# Nanobody design against a molybdopterin synthase sulfur carrier subunit

The target is the molybdopterin synthase sulfur carrier subunit from Planctomycetota.

Target sequence: MTTSTDELRIELVLHAVLRELAGNQVITLRLPAGTTAATAMAALVERHPALAPHAGTVAFARADAIIRPDATLREGDRIEVLPPVSGG

Starting nanobody, numbered sequentially along the chain: QVQLQESGGGLVQAGGSLRLSCVASGRISSDNLWVWFRQAPGKERKFVAAIYLGETFYAESVKGRFTISRDNAKNTVHLQMNSLKPEDTAVYYCHSVNLKVWDQYWGKGTQVTVSS

Predicted complex (target, then binder):
């Protein structure tokens, strides 16, 4: 199976409260080429609005590093989404 | 330049325990995110555990067996690994990142080998 030339397949692995609120640990999204970690998180929140309070504070881990919110994602990226606080 | 140094790796039988340490050579902010990654032979590096502001996070494959902790006074992070299995065999890497100013540091890794 090939993706469209303009879409990426991205897996988001949700931790802690994010997993509980979304009801799944792993969410797969198809997103436009040029999508960043932050844009992928925004798309996730559209699907799972309960995540909205946490969306601005998460950290993103890719296989090789913690990545910036503005890092461009690649086809097949698997991103661990870590909420940094559980009550402050 | 801050450097991270892992220690505590080695050879251990399945069911055994090891405690990894990661020591920073200089100051690391109290609000840094600390992460352990591991890389098994022939596989991609994978997330293991993280600690940020006292909150801990674990890959499902290690949850309940591994505990990450931070010694605030010593710029040190630990990974207590219990009930070790052969699939835990990997090089374990320590990583620290500040999410505000984006300073990042990596250790060179420590080998953990779990024999059956």
């Amino acid at each position: 199976m090939t993706t469209s030339t303009d879409e990426l397949r991205i897996e988001l692995v949700l931790h802690a409260v994010l997993r509980e609120l979304a009801g799944n640990q792993v969410i797969t999204l198809r997103l436009p080429a040029g999508t960043t970690a932050a844009t992928a998180m925004a798309a996730l929140v559209e699907r799972h609005p309960a995540l909205a309070p946490h969306a601005g504070t998460v950290a993103f881990a890719r296989a090789d590093a913690i990545i910036r919110p503005d890092a461009t994602l690649r086809e097949g990226d698997r991103i661990e989404v870590l909420p940094p606080v559980s009550g402050g | 330049q801050v450097q991270l140094q892992e220690s505590g790796g080695g050879l251990v039988q399945a069911g055994g325990s090891l405690r990894l340490s990661c020591v920073a050579s200089g100051r690391i902010s109290s609000d840094n995110l600390w992460v352990w990654f591991r890389q098994a032979p022939g596989k991609e590096r994978k997330f293991v555990a993280a600690i940020y502001l006292g909150e801990t996070f674990y890959a499902e494959s290690v949850k309940g067996r591994f505990t990450i902790s931070r010694d605030n006074a010593k710029n040190t992070v630990h990974l207590q690994m219990n009930s070790l299995k052969p699939e835990d065999t990997a090089v374990y890497y320590c990583h620290s990142v500040n999410l505000k100013v984006w300073d990042q540091y990596w250790g060179k890794g420590t080998q953990v080998t779990v024999s059956s």

Every structure and binding effect here is computed, so however reasonable it looks, none has been measured.

## 1. Y52→N/L99→F

What happens if the binder takes Y52→N in CDR2 and L99→F in CDR3? The variant is predicted to bind worse than the starting design, which remains the reference, meaning the best design so far.

In the reference, Y52 rests against target P84, and L99 against target A59 on a strand. Asparagine offers a proline much less nonpolar surface, while phenylalanine puts a rigid ring beside the small alanine. The variant has no reliable modelled placement, and either swap could be responsible.

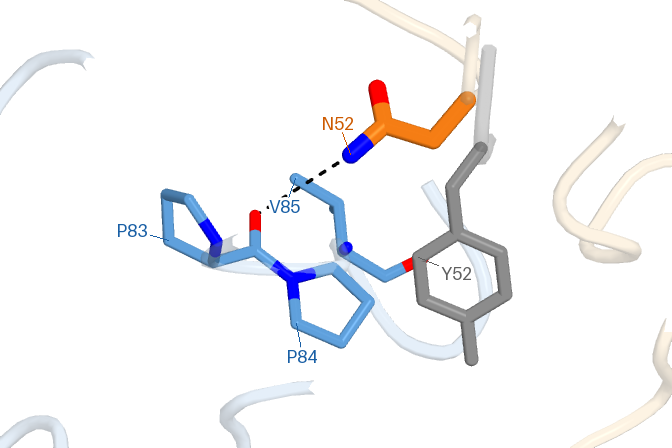
Y52→N near target P83, P84 and V85, with the old side chain in gray, the new one in orange and target residues in blue. These views use one predicted model apiece and draw its polar contacts as dashes; the discussion ignores those that don't recur across predictions.

## 2. L33→M/L53→Y/Q104→K

How does the binder fare with L33→M in CDR1, L53→Y in CDR2 and Q104→K in CDR3? It is predicted to bind better, and this becomes the reference.

Binder L33 lay against target I66; the longer, flexible methionine keeps that contact and also reaches A59 and L82. Position 53 trades target V85 for S86, which binder Y52 now meets too. Where Q104 had no lasting contact, lysine donates a hydrogen bond to the backbone of target I66. Broader hydrophobic coverage and the added bond are both plausible contributors, though their effects cannot be separated.

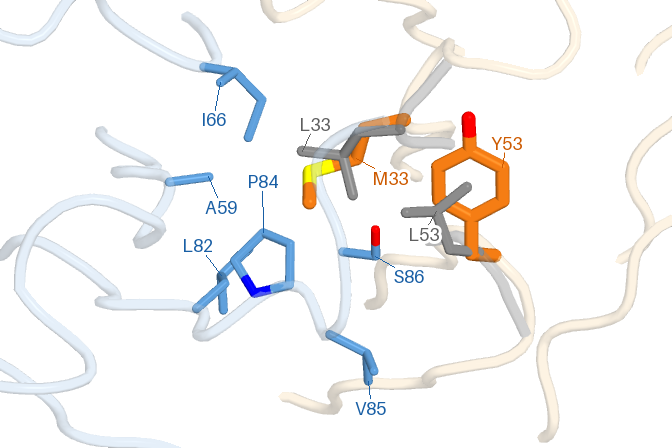
L33→M and L53→Y with target A59, I66, L82, P84, V85 and S86.

## 3. V97→A

What does V97→A in CDR3 do on its own? This swap is expected to enhance affinity, and it joins the reference.

Alanine still touches target I66, as valine did, but its surroundings shift. Binder F37 gains contact with target D64, and binder H95 with target A65. Binder W106 exchanges a side-on contact with target D64 for a hydrogen bond to its backbone, while binder Y52 and Y53 let go of target S86. The smaller side chain probably lets this target loop settle closer to the nanobody.

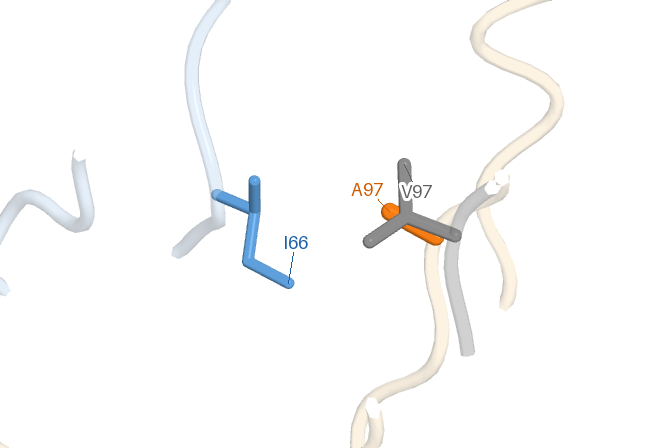
V97→A beside target I66.

## 4. V35→H/Y52→W/W102→N

Where do V35→H in CDR1, Y52→W in CDR2 and W102→N in CDR3 take the design? It ranks far lower, so the reference stays.

Binder V35 meets target I66, Y52 meets P84, and W102 lies along the target loop from I66 through I67 and R68 to P69. The swaps bring a polar ring toward the isoleucine, enlarge the ring by the proline and remove most of the surface covering the loop. Any of these might matter, and no dependable complex emerges to distinguish them.

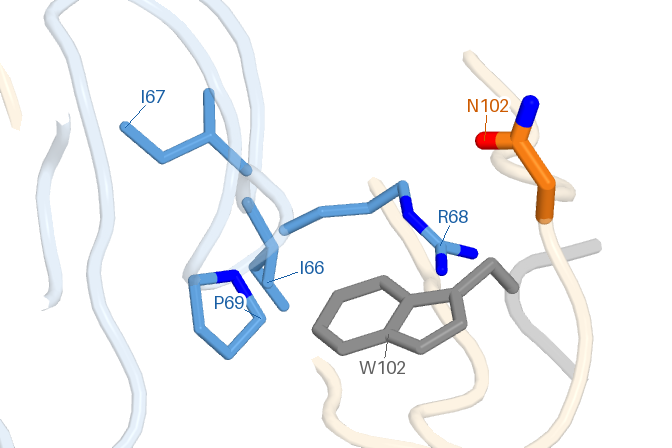
W102→N overlaid on the reference pose, with target I66, I67, R68 and P69.

## 5. A50→L/Y52→K/W102→F

And if CDR2 takes A50→L/Y52→K while CDR3 takes W102→F? Predicted binding is much worse, and the swaps are dropped.

Binder A50 only grazes target L82, but that need not mean there is room for leucine. Lysine replaces the ring against target P84 with a charged chain, and phenylalanine has less area than tryptophan to spread over target I66 to P69. Keeping position 102 aromatic does not rescue this combination, whose position on the target is uncertain.

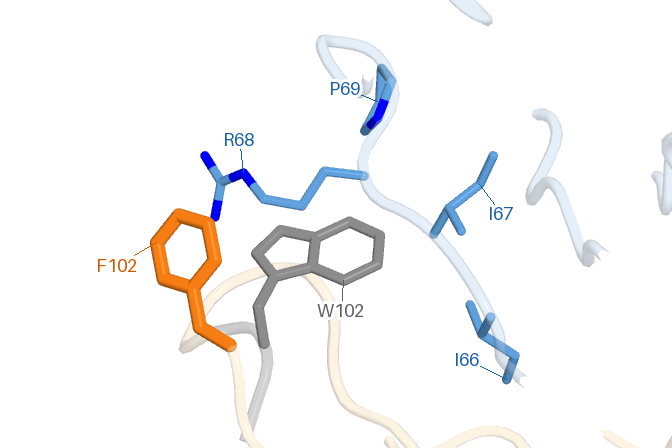
W102→F superimposed on the reference pose beside target residues I66 to P69.

## 6. F57→L

What follows from the single CDR2 swap F57→L? It is expected to reduce affinity sharply, and F57 is kept.

The binder's phenylalanine spans target H15 and L82, both on strands, and the adjoining P83. Leucine holds on to L82 and P83 but loses H15. Binder K63 also ceases to sit near the like-charged target R19, yet any relief is insufficient. Hydrophobicity alone seems inadequate at position 57: the ring's flat shape and reach toward the histidine probably count.

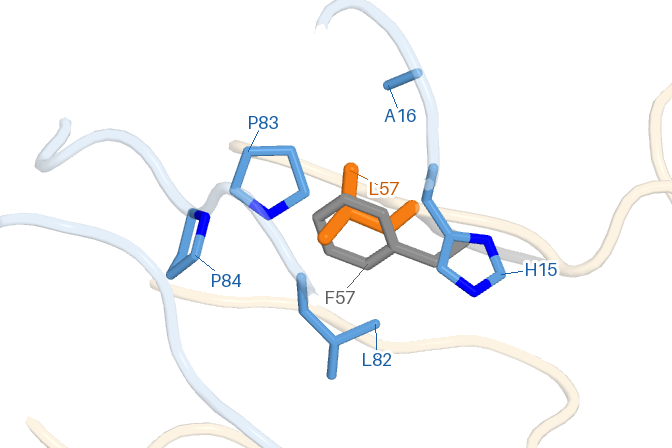
F57→L among target H15, A16, L82, P83 and P84.

## 7. Y52→R/F57→M/Y58→R

How does CDR2 respond to Y52→R/F57→M/Y58→R? The variant ranks well below the reference and is set aside.

Binder R52 merely brushes target P84, where tyrosine sat firmly. M57 repeats the leucine pattern, retaining target L82 and P83 without H15. Position 58 makes only glancing contact with target H15 as either tyrosine or arginine. This fits a need for a ring at 57, although the weakened contact at 52 and the added charges may share the cost.

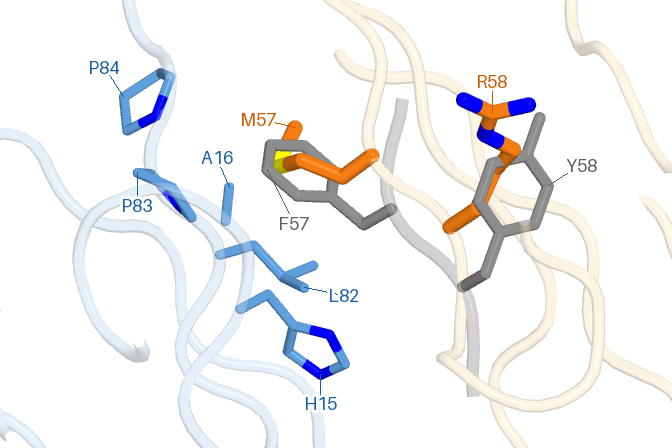
F57→M and Y58→R with target H15, A16, L82, P83 and P84.

## 8. V35→F/Y52→L/K104→V

What comes of making V35→F, Y52→L and K104→V, one in each CDR? The design is predicted to bind far worse, leaving the reference in place.

Phenylalanine may crowd target I66 where the binder's compact valine fitted, and leucine removes the ring facing target P84. Valine at 104 has no side-chain donor to replace lysine's hydrogen bond to the target I66 backbone. These remain possibilities, because the variant cannot be placed with confidence.

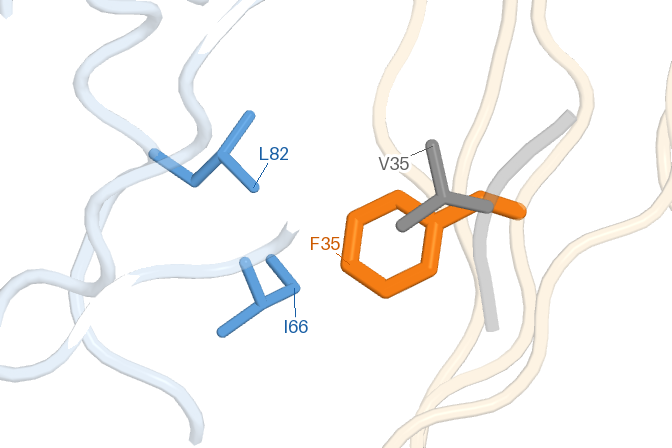
V35→F near target I66 and L82.

## 9. L99→F

What does L99→F do with no accompanying swap? A large reduction in affinity is expected, so leucine stays.

The contact between binder L99 and target A59 gives way to a complex with no trustworthy arrangement. Here the swap alone accounts for the result, which makes it a plausible contributor in step 1 as well. Phenylalanine may fit this spot poorly, but there are no reliable contacts to show how.

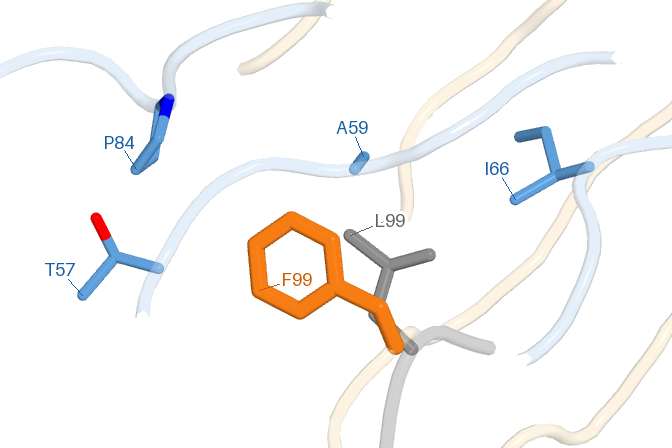
L99→F with target T57, A59, I66 and P84.

## 10. Y52→R/A97→G/W102→S

How does Y52→R in CDR2 combine with A97→G/W102→S in CDR3? The combination ranks much lower and is not carried forward.

Glycine removes the binder methyl group touching target I66 and makes the backbone more flexible. Serine cannot cover target I66 to P69 as tryptophan does, and arginine again replaces the ring at target P84. With the binding geometry unresolved, we cannot tell whether trimming position 97 beyond alanine is itself harmful.

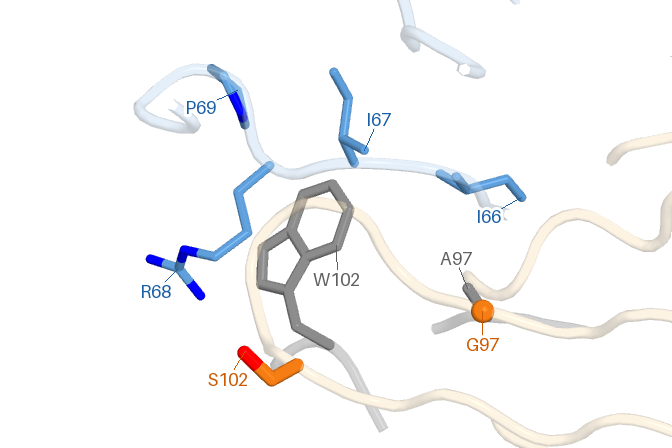
W102→S and A97→G laid over the reference pose, with target I66, I67, R68 and P69.

## 11. W102→L/K104→I

What if only CDR3 changes, through W102→L/K104→I? Binding is predicted to be far worse, and the reference holds.

Both original residues engage the same target loop: binder W102 covers I66 to P69, and K104 bonds to the I66 backbone. The replacements are hydrophobic, but supply neither a broad ring nor a side-chain donor, and the model finds no convincing pose. With binder Y52 untouched this time, the result suggests that at least one of these CDR3 residues matters greatly.

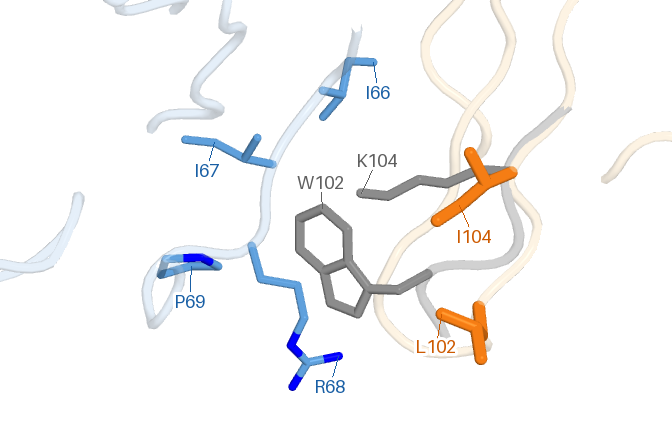
W102→L and K104→I overlaid on the reference pose along target I66 to P69.

## 12. E55→A/K100→R

What is the effect of E55→A in CDR2 with K100→R in CDR3? The pair is expected to enhance affinity and enters the reference.

Binder E55 lay against target V85, whereas alanine only skims P84 and S86. Neither lysine nor arginine at 100 makes a persistent target contact. The contacts therefore do not explain the gain. Removing a carboxylate from beside a nonpolar valine might lower the cost of shedding water, but neither swap is tested alone.

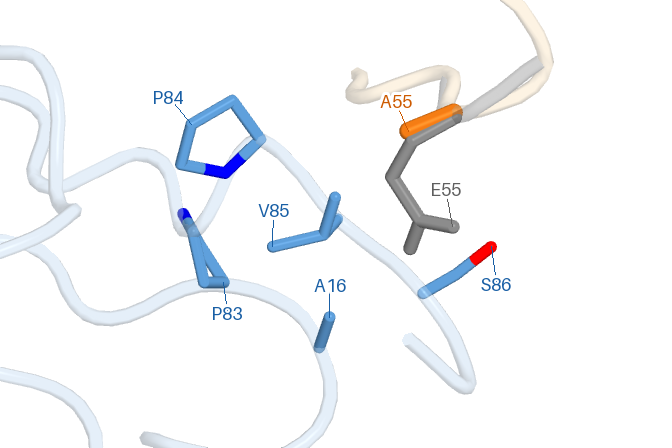
E55→A with target A16, P83, P84, V85 and S86.

## 13. V35→P/Y52→F/L99→F

How do V35→P, Y52→F and L99→F, spread over the CDRs, work together? The variant falls far below the reference in rank and is discarded.

Proline removes a backbone hydrogen-bond donor where binder V35 meets target I66. Y52→F keeps a ring for target P84 and loses only the hydroxyl. No credible placement is found, but L99→F, opposite target A59, already had that effect alone. We therefore learn little about the other swaps.

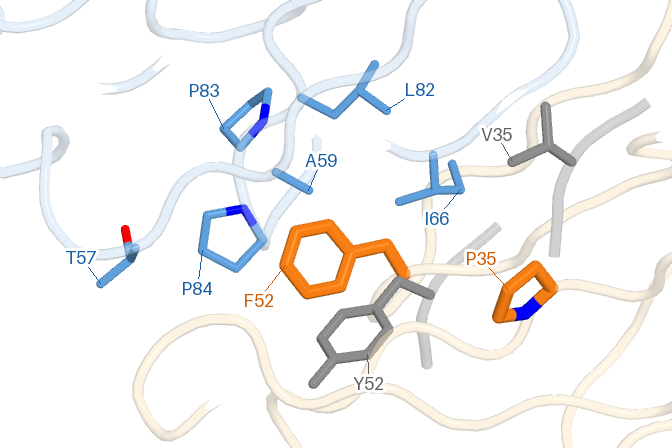
Y52→F and V35→P near target A59, I66, L82, P83 and P84.

## 14. Y52→H/V101→T/K104→R

What about Y52→H in CDR2 with V101→T/K104→R in CDR3? This design is predicted to bind better and becomes the reference.

Binder H52 keeps tyrosine's contact with target P84, adds V85 and forms a hydrogen bond to the V85 backbone. T101 lightly touches target R68, where valine had no stable contact, and R104 preserves the bond to the target I66 backbone. Binder M33 and L99 now reach target P84, and binder Y53 meets target V85.

A compact ring that can hydrogen-bond plausibly suits this stretch of target, though the credit belongs to the swaps together. Every earlier change at 52 came with other swaps, so those results never established that tyrosine was required.

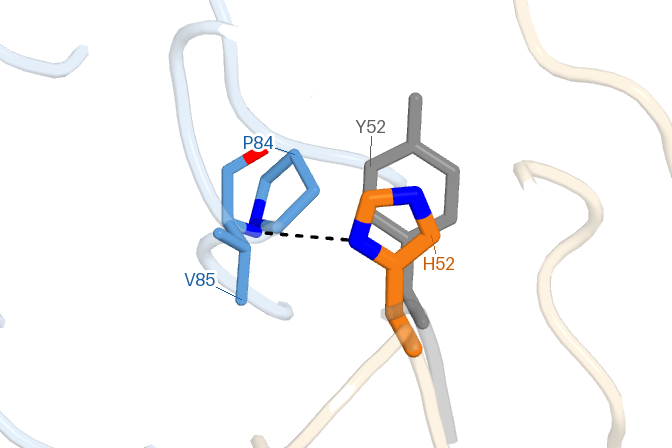
Y52→H beside target P84 and V85.

## 15. L99→G

What does L99→G do in CDR3? It is expected to reduce affinity greatly, so the reference is unchanged.

Binder L99 now bridges target A59 and P84, while glycine sustains no target contact. Binder R45 in the framework also loses target D64. Removing the side chain probably leaves a hydrophobic gap, and the extra flexibility may disturb how the nanobody sits.

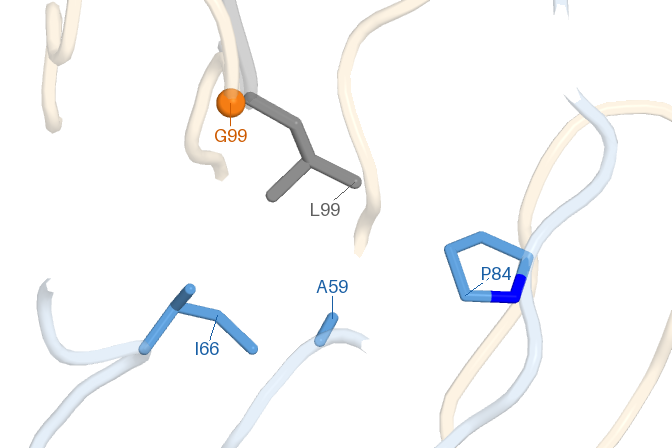
L99→G with target A59, I66 and P84.

## 16. F57→Y/A97→S/L99→I

How does the design take F57→Y in CDR2 and A97→S/L99→I in CDR3? It is predicted to bind much worse, and none is retained.

Binder F57 in this reference touches target H15, A16, L82 and P83. Tyrosine loses A16, keeps the rest and adds a hydrogen bond to the target P83 backbone. S97 still meets target I66, but brings a hydroxyl to a nonpolar neighbour. I99 only grazes target A59 and I66 and loses P84, perhaps because isoleucine branches closer to the backbone. The new hydrogen bond does not offset the combined cost.

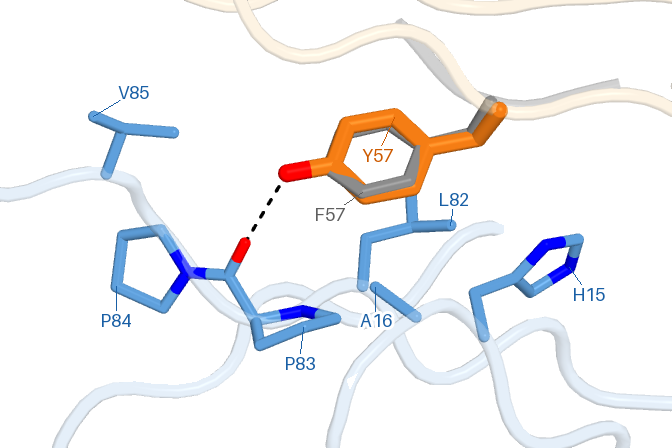
F57→Y with target H15, A16, L82, P83, P84 and V85.

## 17. L99→W

Where does L99→W in CDR3 leave the design? It ranks lower, and leucine is kept.

Tryptophan preserves contact with target A59 and P84, but binder M33 loses target I66, and binder E60 loses its salt bridge to R19 on a target helix. The large ring may shift the interface around it. Size alone cannot explain this position, since the smaller phenylalanine cost more, albeit in an earlier reference. Leucine's particular shape seems to matter.

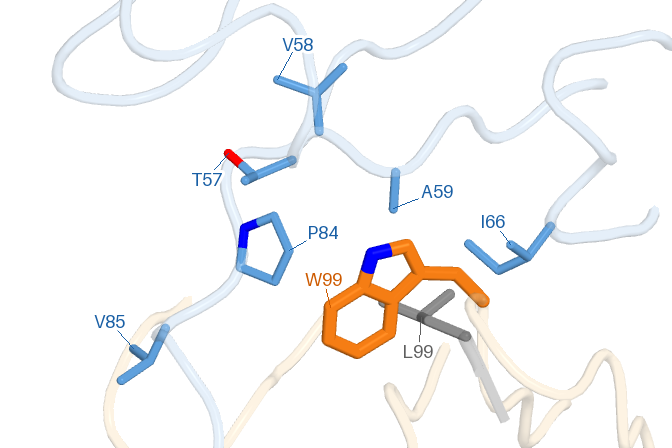
L99→W among target T57, V58, A59, I66, P84 and V85.

## What the predictions favor

The best design comes from step 14 and carries L33→M/Y52→H/L53→Y/E55→A/V97→A/K100→R/V101→T/Q104→R. It ranks far higher than the start, and its modelled interface is a confident one.

Final sequence: QVQLQESGGGLVQAGGSLRLSCVASGRISSDNMWVWFRQAPGKERKFVAAIHYGATFYAESVKGRFTISRDNAKNTVHLQMNSLKPEDTAVYYCHSANLRTWDRYWGKGTQVTVSS

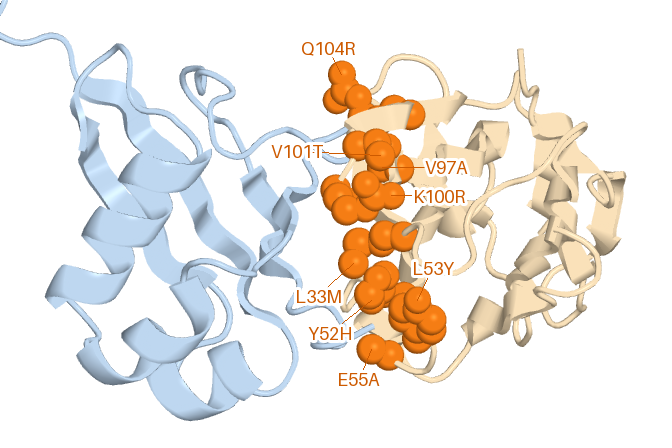
The final complex, with the target in pale blue, the binder in pale orange and side chains that differ from the start as orange spheres.

Around target I66, the predictions favor flexible methionine at binder position 33, compact valine at 35 and small alanine at 97. Binder W102 covers the target loop through P69, while binder H95, R104 and W106 hydrogen-bond to its backbone at I66 or D64. Framework residues contribute too: binder F37 and R45 meet the same loop, F47 meets target E80 and L82, and E60 pairs with target R19 and Q25.

Toward the target's C-terminus, the favored binder has phenylalanine at 57 reaching from target L82 and P83 to H15, and leucine at 99 joining target A59 to P84. Single swaps support both choices. Binder H52, bonded to the target V85 backbone, is favored along with Y53 and A55, though only as part of combined changes.

The predictions argue against leucine at binder position 57 and against glycine, phenylalanine or tryptophan at 99. On less direct evidence, they also discourage replacing V35, shrinking W102 or putting a side chain that cannot donate a hydrogen bond at 104.